Q: The target is the iron-sulfur cluster assembly accessory protein from Corynebacterium.

Target sequence: MTTPTTNTGVIVTPEAVAKAKALIAQEEDGDKYFLRLAVAAGGCAGLQYRLEFQTELLDGDKIDDYDGLRFVVDKKSVPFLMGATVKFEDTLQSSGFAIENPNATGSCACGDSFN

Starting minibinder: SRLKRALLRQIRVLFYAADYFGPGDLELNRDTDIYIDQIIRLVRGHRRIARRFRRAKRAVRRVIRKAEKGKNIDREIRDFRREVRRAERFVRNN

A: All structures and binding outcomes here come from computed predictions, not measurements.

Q: The first step is Arg9→Ile, in the binder's first helix, where arginine rests against the target's Pro102. What is the predicted binding outcome?

A: A large reduction, so the starting design remains the current lead. The variant cannot be placed reliably on the target. A short, branched side chain may be a poor substitute for arginine's long, charged one.

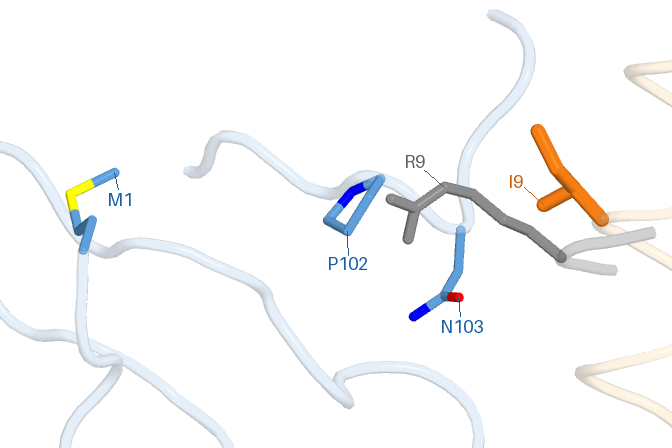
Arg9→Ile, with the old side chain in gray, the new one in orange, and target residues Met1, Pro102 and Asn103 in blue. In every panel, a dashed line is a polar contact in that particular model; only those that persist from model to model count as bonds in the text.

Q: In the binder's second helix, Glu27 forms a salt bridge with target Lys76, and Thr32 grazes target Phe80. Is predicted binding worse after Glu27→Asp with Thr32→Tyr?

A: Yes, far worse, and no dependable complex emerges. Aspartate may fall short of the lysine, or tyrosine may crowd the interface, but their effects cannot be separated.

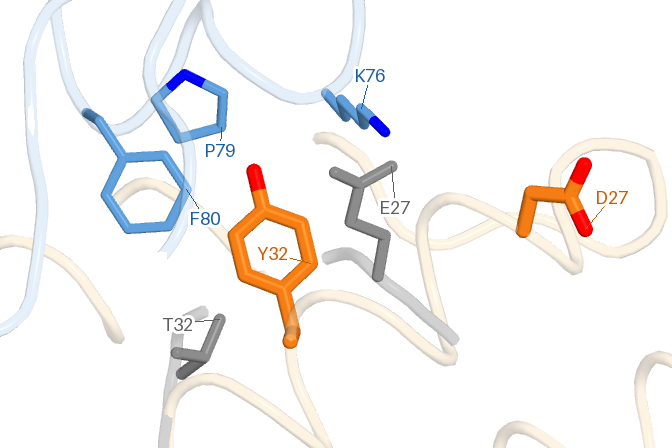
Thr32→Tyr and Glu27→Asp, with target Lys76, Pro79 and Phe80.

Q: Leu42, further along that helix, just brushes target Thr105. Is Leu42→Tyr an upgrade over the current lead?

A: No, it is a predicted sideways move and is not kept. Tyrosine sits more fully against Thr105, but the binder loses Glu27's salt bridge and Tyr35's contact with target Leu47. The gain and losses may cancel.

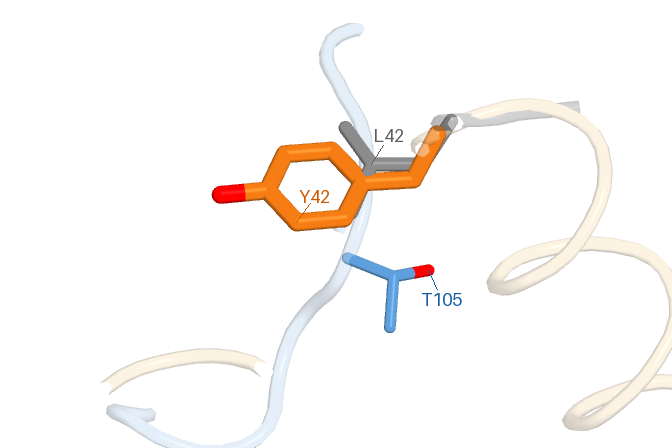
Leu42→Tyr beside target Thr105.

Q: The next step pairs Leu42→His with Asp31→Glu. Asp31, also in the second helix, touches target Leu47 and Phe80 and forms a salt bridge with Lys76. Which is expected to bind more tightly, this variant or the current lead?

A: The current lead. Glu31 keeps the same partners and His42 settles against target Thr105, so the contacts do not explain the decline.

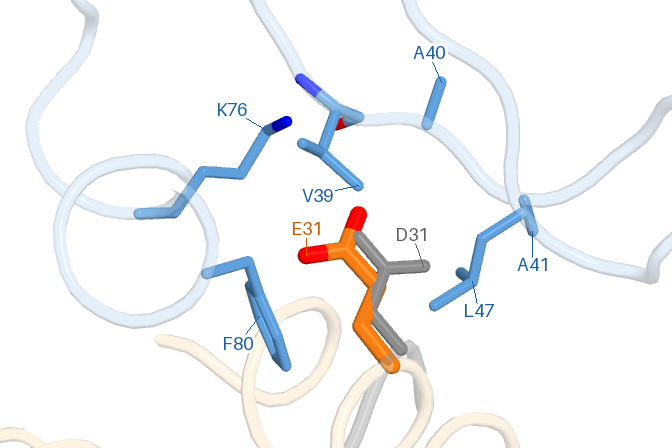
Asp31→Glu among target Leu47, Lys76 and Phe80.

Q: What is the predicted outcome of Asp31→Leu alone, removing the charge that pairs with target Lys76?

A: An improvement, and this becomes the current lead. Leu31 gives up the salt bridge and the contact with target Leu47, lying against Ala40 and Phe80 instead. Binder Ile34 also picks up target Ala41, and binder Gln38 reaches Leu47, though some packing on target Thr105 goes. This largely nonpolar patch probably suits leucine better than a carboxylate, which is costly to remove from water.

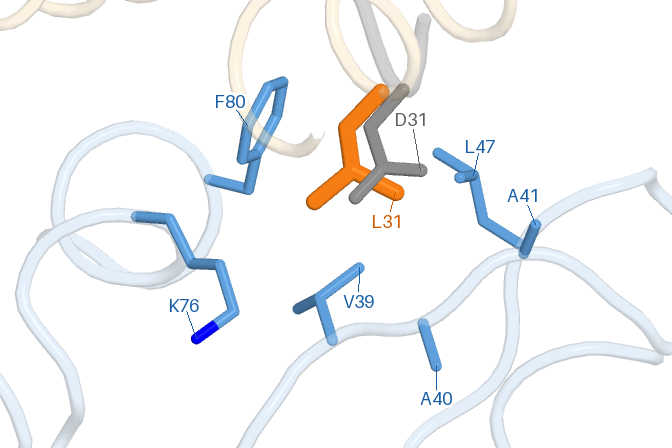
Asp31→Leu among target Ala40, Leu47, Lys76 and Phe80.

Q: With Leu31 carried forward, the next mutations are Leu28→Asp and Gln38→Lys, both in the second helix. Leu28 lies against target Lys76 and Phe80, while Gln38 hydrogen-bonds to the target's Ala45 backbone and touches Leu47 and Thr105. Is this modelled as a worse binder?

A: Yes, much worse. Asp28 keeps Lys76 but loses Phe80, and Lys38 trades its former partners for target Asn115. Losing either the nonpolar cover on Phe80 or the backbone hydrogen bond could be responsible.

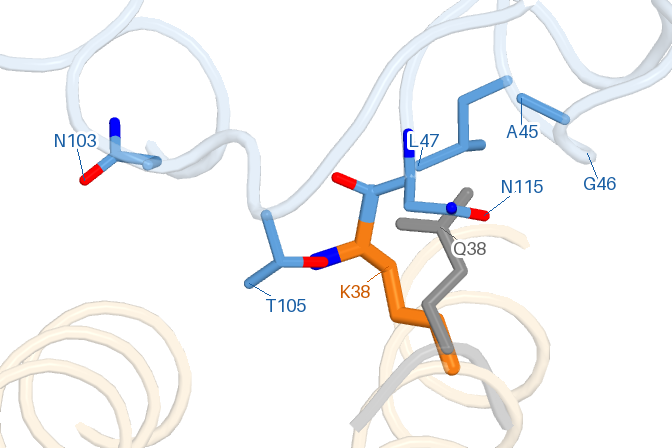
Gln38→Lys with target Ala45, Leu47, Thr105 and Asn115.

Q: Binder Arg9 now touches target Pro102 and Asn103. Tyr35, in the second helix, meets target Leu47 and Phe80 and hydrogen-bonds to the Asn103 backbone. Is Arg9→Met with Tyr35→Glu an upgrade?

A: No, it is a steep predicted downgrade, with no trustworthy placement of the binder. Replacing an aromatic ring with a charge beside nonpolar residues is plausibly costly, although methionine may contribute too.

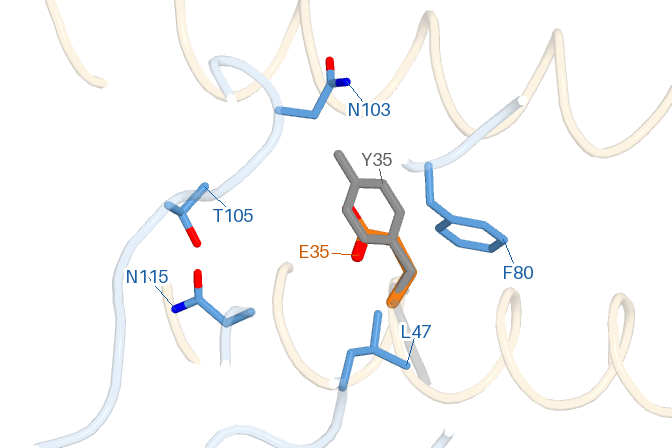
Tyr35→Glu with target Leu47, Phe80 and Asn103.

Q: Ala17, in the binder's first helix, sits against target Pro79. Between the Ala17→Tyr variant and the current lead, which has the tighter predicted binding?

A: The current lead, by a wide margin. The variant finds no convincing docked arrangement. The helix probably passes so close to Pro79 that a methyl group fits where a ring cannot.

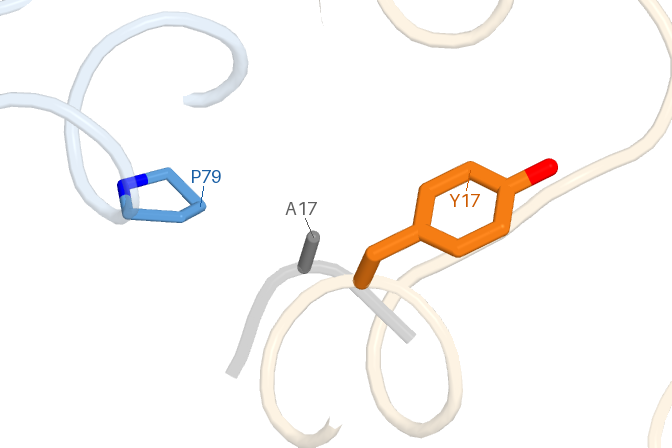
Ala17→Tyr beside target Pro79.

Q: Binder Glu27 pairs with target Lys76, and Ile34, two turns along, covers target Ala41, Gly46 and Leu47. What do Glu27→Lys and Ile34→Leu together do to binding?

A: They are predicted to reduce it. Lys27 still touches Lys76, but the salt bridge passes to binder Asp25. Leu34 loses Gly46, and binder Gln38 comes away from target Leu47 and Thr105. Both charge repulsion and a looser fit are possible causes.

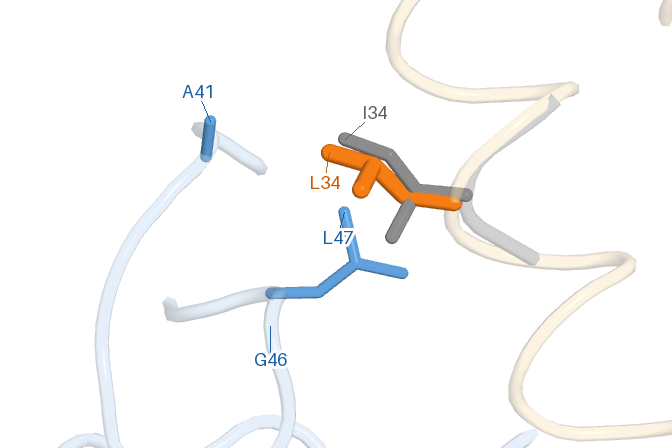
Ile34→Leu with target Ala41, Gly46 and Leu47.

Q: Suppose only that partner of target Lys76 changes, through Glu27→Arg. Is the binder worse than the current lead?

A: Yes, its computed binding is weaker. Arg27 stays against Lys76, bringing two positive charges together. Repulsion is the likely cost, which would also fit the result with lysine here.

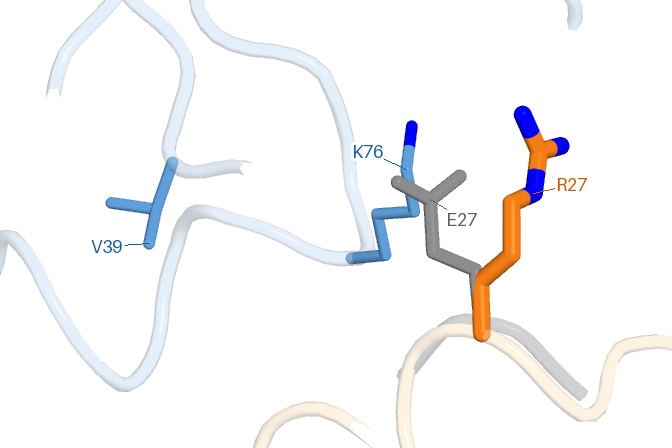
Glu27→Arg with target Val39 and Lys76.

Q: Back in the first helix, Arg9 contacts target Pro102 and Asn103, and Val13 contacts target Phe80 and Asn103. Is Arg9→Trp with Val13→Tyr an upgrade?

A: No, the prediction is a major downgrade, and the binder's position becomes uncertain. Two large rings a turn apart may hold the helix off the target, though either could be enough alone.

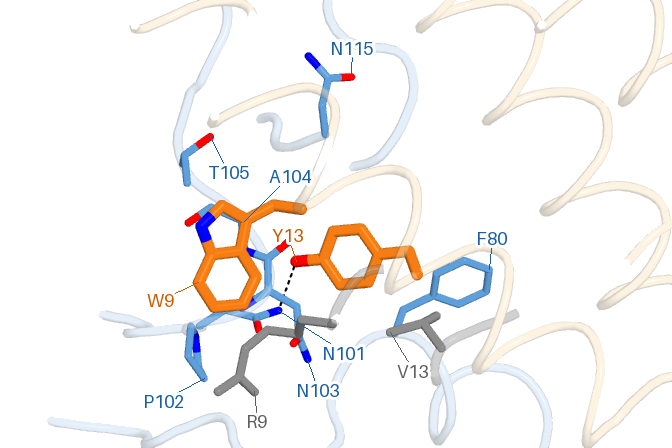
Val13→Tyr and Arg9→Trp, with target Phe80, Pro102 and Asn103.

Q: Binder Leu31 lies against target Ala40 and Phe80. Compare Leu31→Trp with the current lead: which is expected to hold the target more tightly?

A: The current lead, by far. Tryptophan keeps those partners and adds target Val39, Leu47 and Lys76. Elsewhere, however, binder Ala17, Glu27 and Ile34 lose their packing against target Pro79, Lys76 and Ala41, respectively. The ring seems to act as a wedge, gaining contacts at the expense of the surrounding fit.

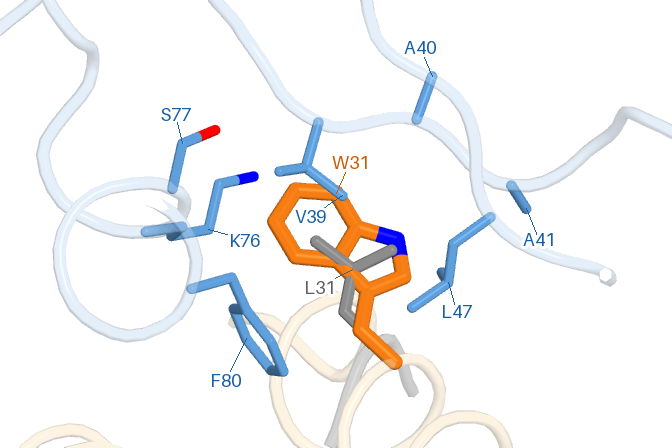
Leu31→Trp among target Val39, Ala40, Leu47, Lys76 and Phe80.

Q: Arg9→Glu reverses the binder's charge next to target Pro102 and Asn103. What is the outcome?

A: A large drop in predicted binding. Glu9 loses Pro102 and only skims Asn103. It may lack the reach to lie along this target loop, and the charge could matter as well.

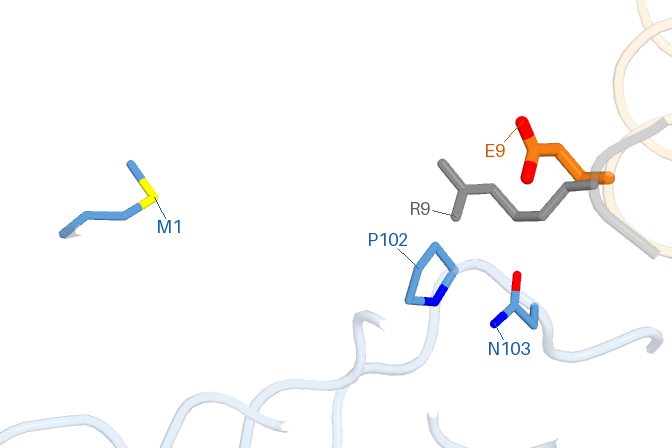
Arg9→Glu with target Met1, Pro102 and Asn103.

Q: Tyr35→Val replaces the binder ring that meets target Leu47 and Phe80 and bonds to the Asn103 backbone. Does predicted binding suffer?

A: Yes, severely, and no well-defined binding mode remains. Valine is probably too short to span that space, and it has no hydroxyl to offer the backbone.

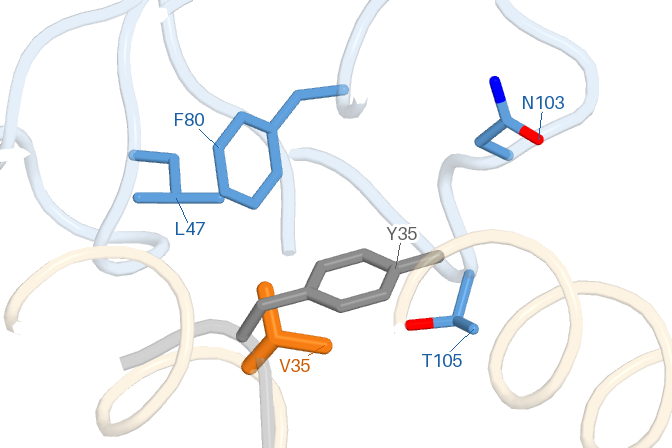
Tyr35→Val with target Leu47, Phe80, Asn103 and Thr105.

Q: Is Arg9→Tyr an upgrade at the binder's contact with target Pro102 and Asn103?

A: No, it is modelled as a large downgrade. Tyrosine keeps both partners, and also touches target Met82 and hydrogen-bonds to its backbone. But binder Tyr35 loses its hydrogen bond to Asn103, and binder Gln38 leaves target Thr105. Accommodating the ring may pull the binder away from more valuable interactions.

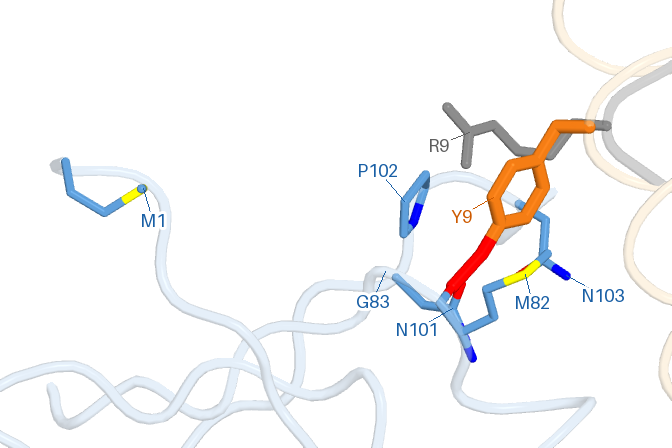
Arg9→Tyr with target Met82, Pro102 and Asn103.

Q: Gln10, in the first helix, makes only glancing contact with target Asn103, Ala104 and Thr105. Which binds more tightly, the Gln10→Ala variant or the current lead?

A: Neither; they look equivalent in the predictions, and Gln10 stays. Alanine has no lasting contact, suggesting that this side chain contributes little. Binder Glu27's salt bridge also disappears, again without an evident cost.

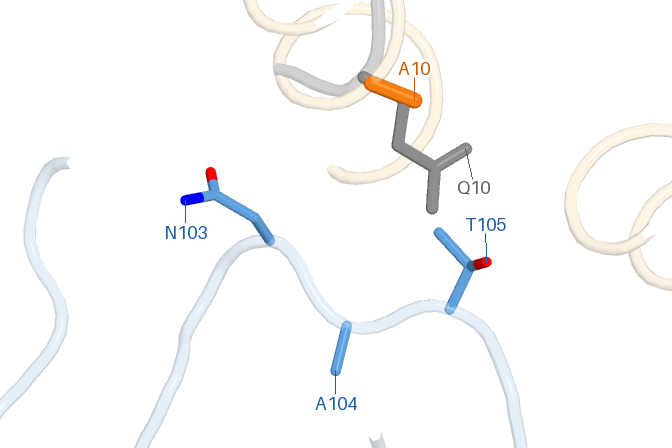
Gln10→Ala with target Asn103, Ala104 and Thr105.

Q: What comes of Tyr35→Leu, at the binder position that links target Leu47, Phe80 and the Asn103 backbone?

A: A sharp reduction in expected binding. Leucine keeps only Phe80. Binder Arg9 and Gln10 gain hydrogen bonds to the target backbone, but Arg9 loses its packing. Taken with valine, this suggests that being nonpolar is insufficient here, and that tyrosine's reach, ring or hydroxyl matters.

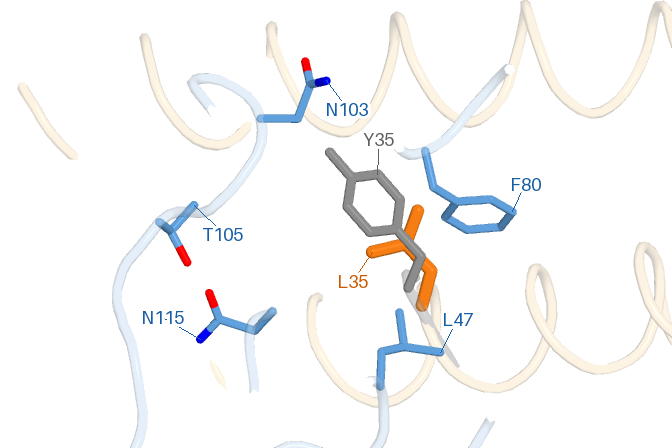
Tyr35→Leu with target Leu47, Phe80 and Asn103.

Q: Pro23, at the end of the binder's first helix, and Asn29, in the second, have no consistent contact with the target. Is the binder worse after Pro23→Glu with Asn29→Leu?

A: No, it is predicted to bind better and becomes the current lead. Glu23 forms a salt bridge with target Lys75, while Leu29 still has no regular partner. The new charge pair is a plausible reason, but leucine also favors helices more than asparagine does, and neither mutation appears alone.

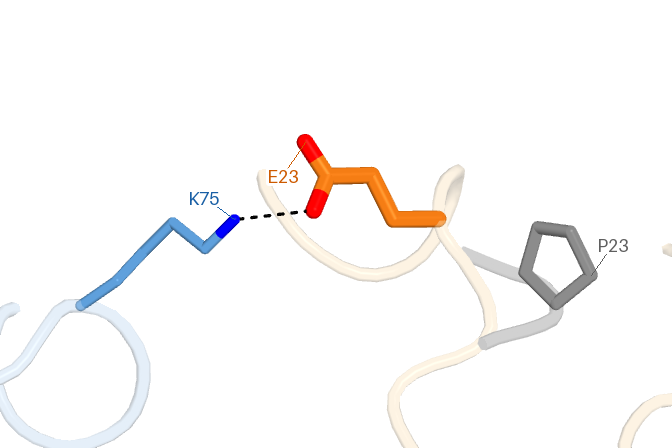
Pro23→Glu beside target Lys75, with the old binder laid onto the new pose.

Q: Which design is best overall?

A: The one carrying Pro23→Glu, Asn29→Leu and Asp31→Leu. It is predicted to bind far better than the start, with a confidently modelled interface.

Its sequence: SRLKRALLRQIRVLFYAADYFGEGDLELLRLTDIYIDQIIRLVRGHRRIARRFRRAKRAVRRVIRKAEKGKNIDREIRDFRREVRRAERFVRNN

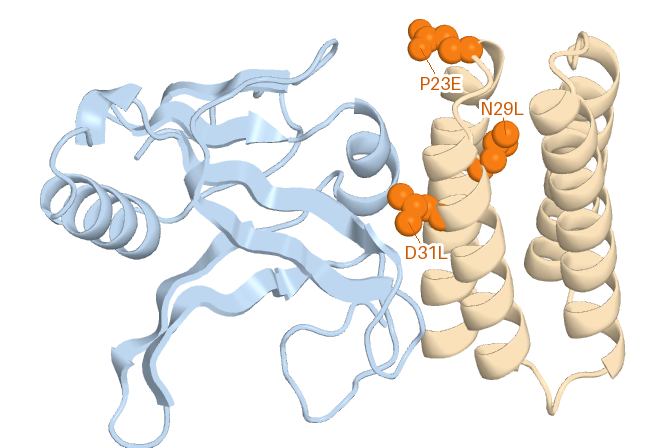
The whole final complex, with the target in pale blue, the binder in pale orange and the side chains that differ from the start as orange spheres.

Q: What does this target want from a binder?

A: The predictions favor a closely fitted nonpolar center around target Phe80, supplied by binder Val13, Leu28, Leu31 and Tyr35. Position 31 does best with a medium-sized hydrophobic side chain, leucine beating both aspartate and tryptophan. Position 35 favors tyrosine, which combines packing with a hydrogen bond to the target's Asn103 backbone.

Along the binder's first helix, they favor a small residue at 17, facing target Pro79, and arginine at 9, against target Pro102 and Asn103. Every variant replacing that arginine fares far worse. In the second helix, Ile34 covers target Ala41, Gly46 and Leu47, and Gln38 bonds to the target's Ala45 backbone, though neither is varied alone. Binder Tyr16 and Arg41 also make contact but are untested.

At the edge, the predictions favor acidic residues at binder positions 23 and 27, facing target Lys75 and Lys76, although Glu23's benefit cannot be separated from Leu29's. At 27, avoiding a positive charge seems to matter more than keeping a salt bridge. Binder positions 10 and 42 look more tolerant. The predictions disfavor bulky rings at 9, 17 and 31, even where a ring adds contacts of its own.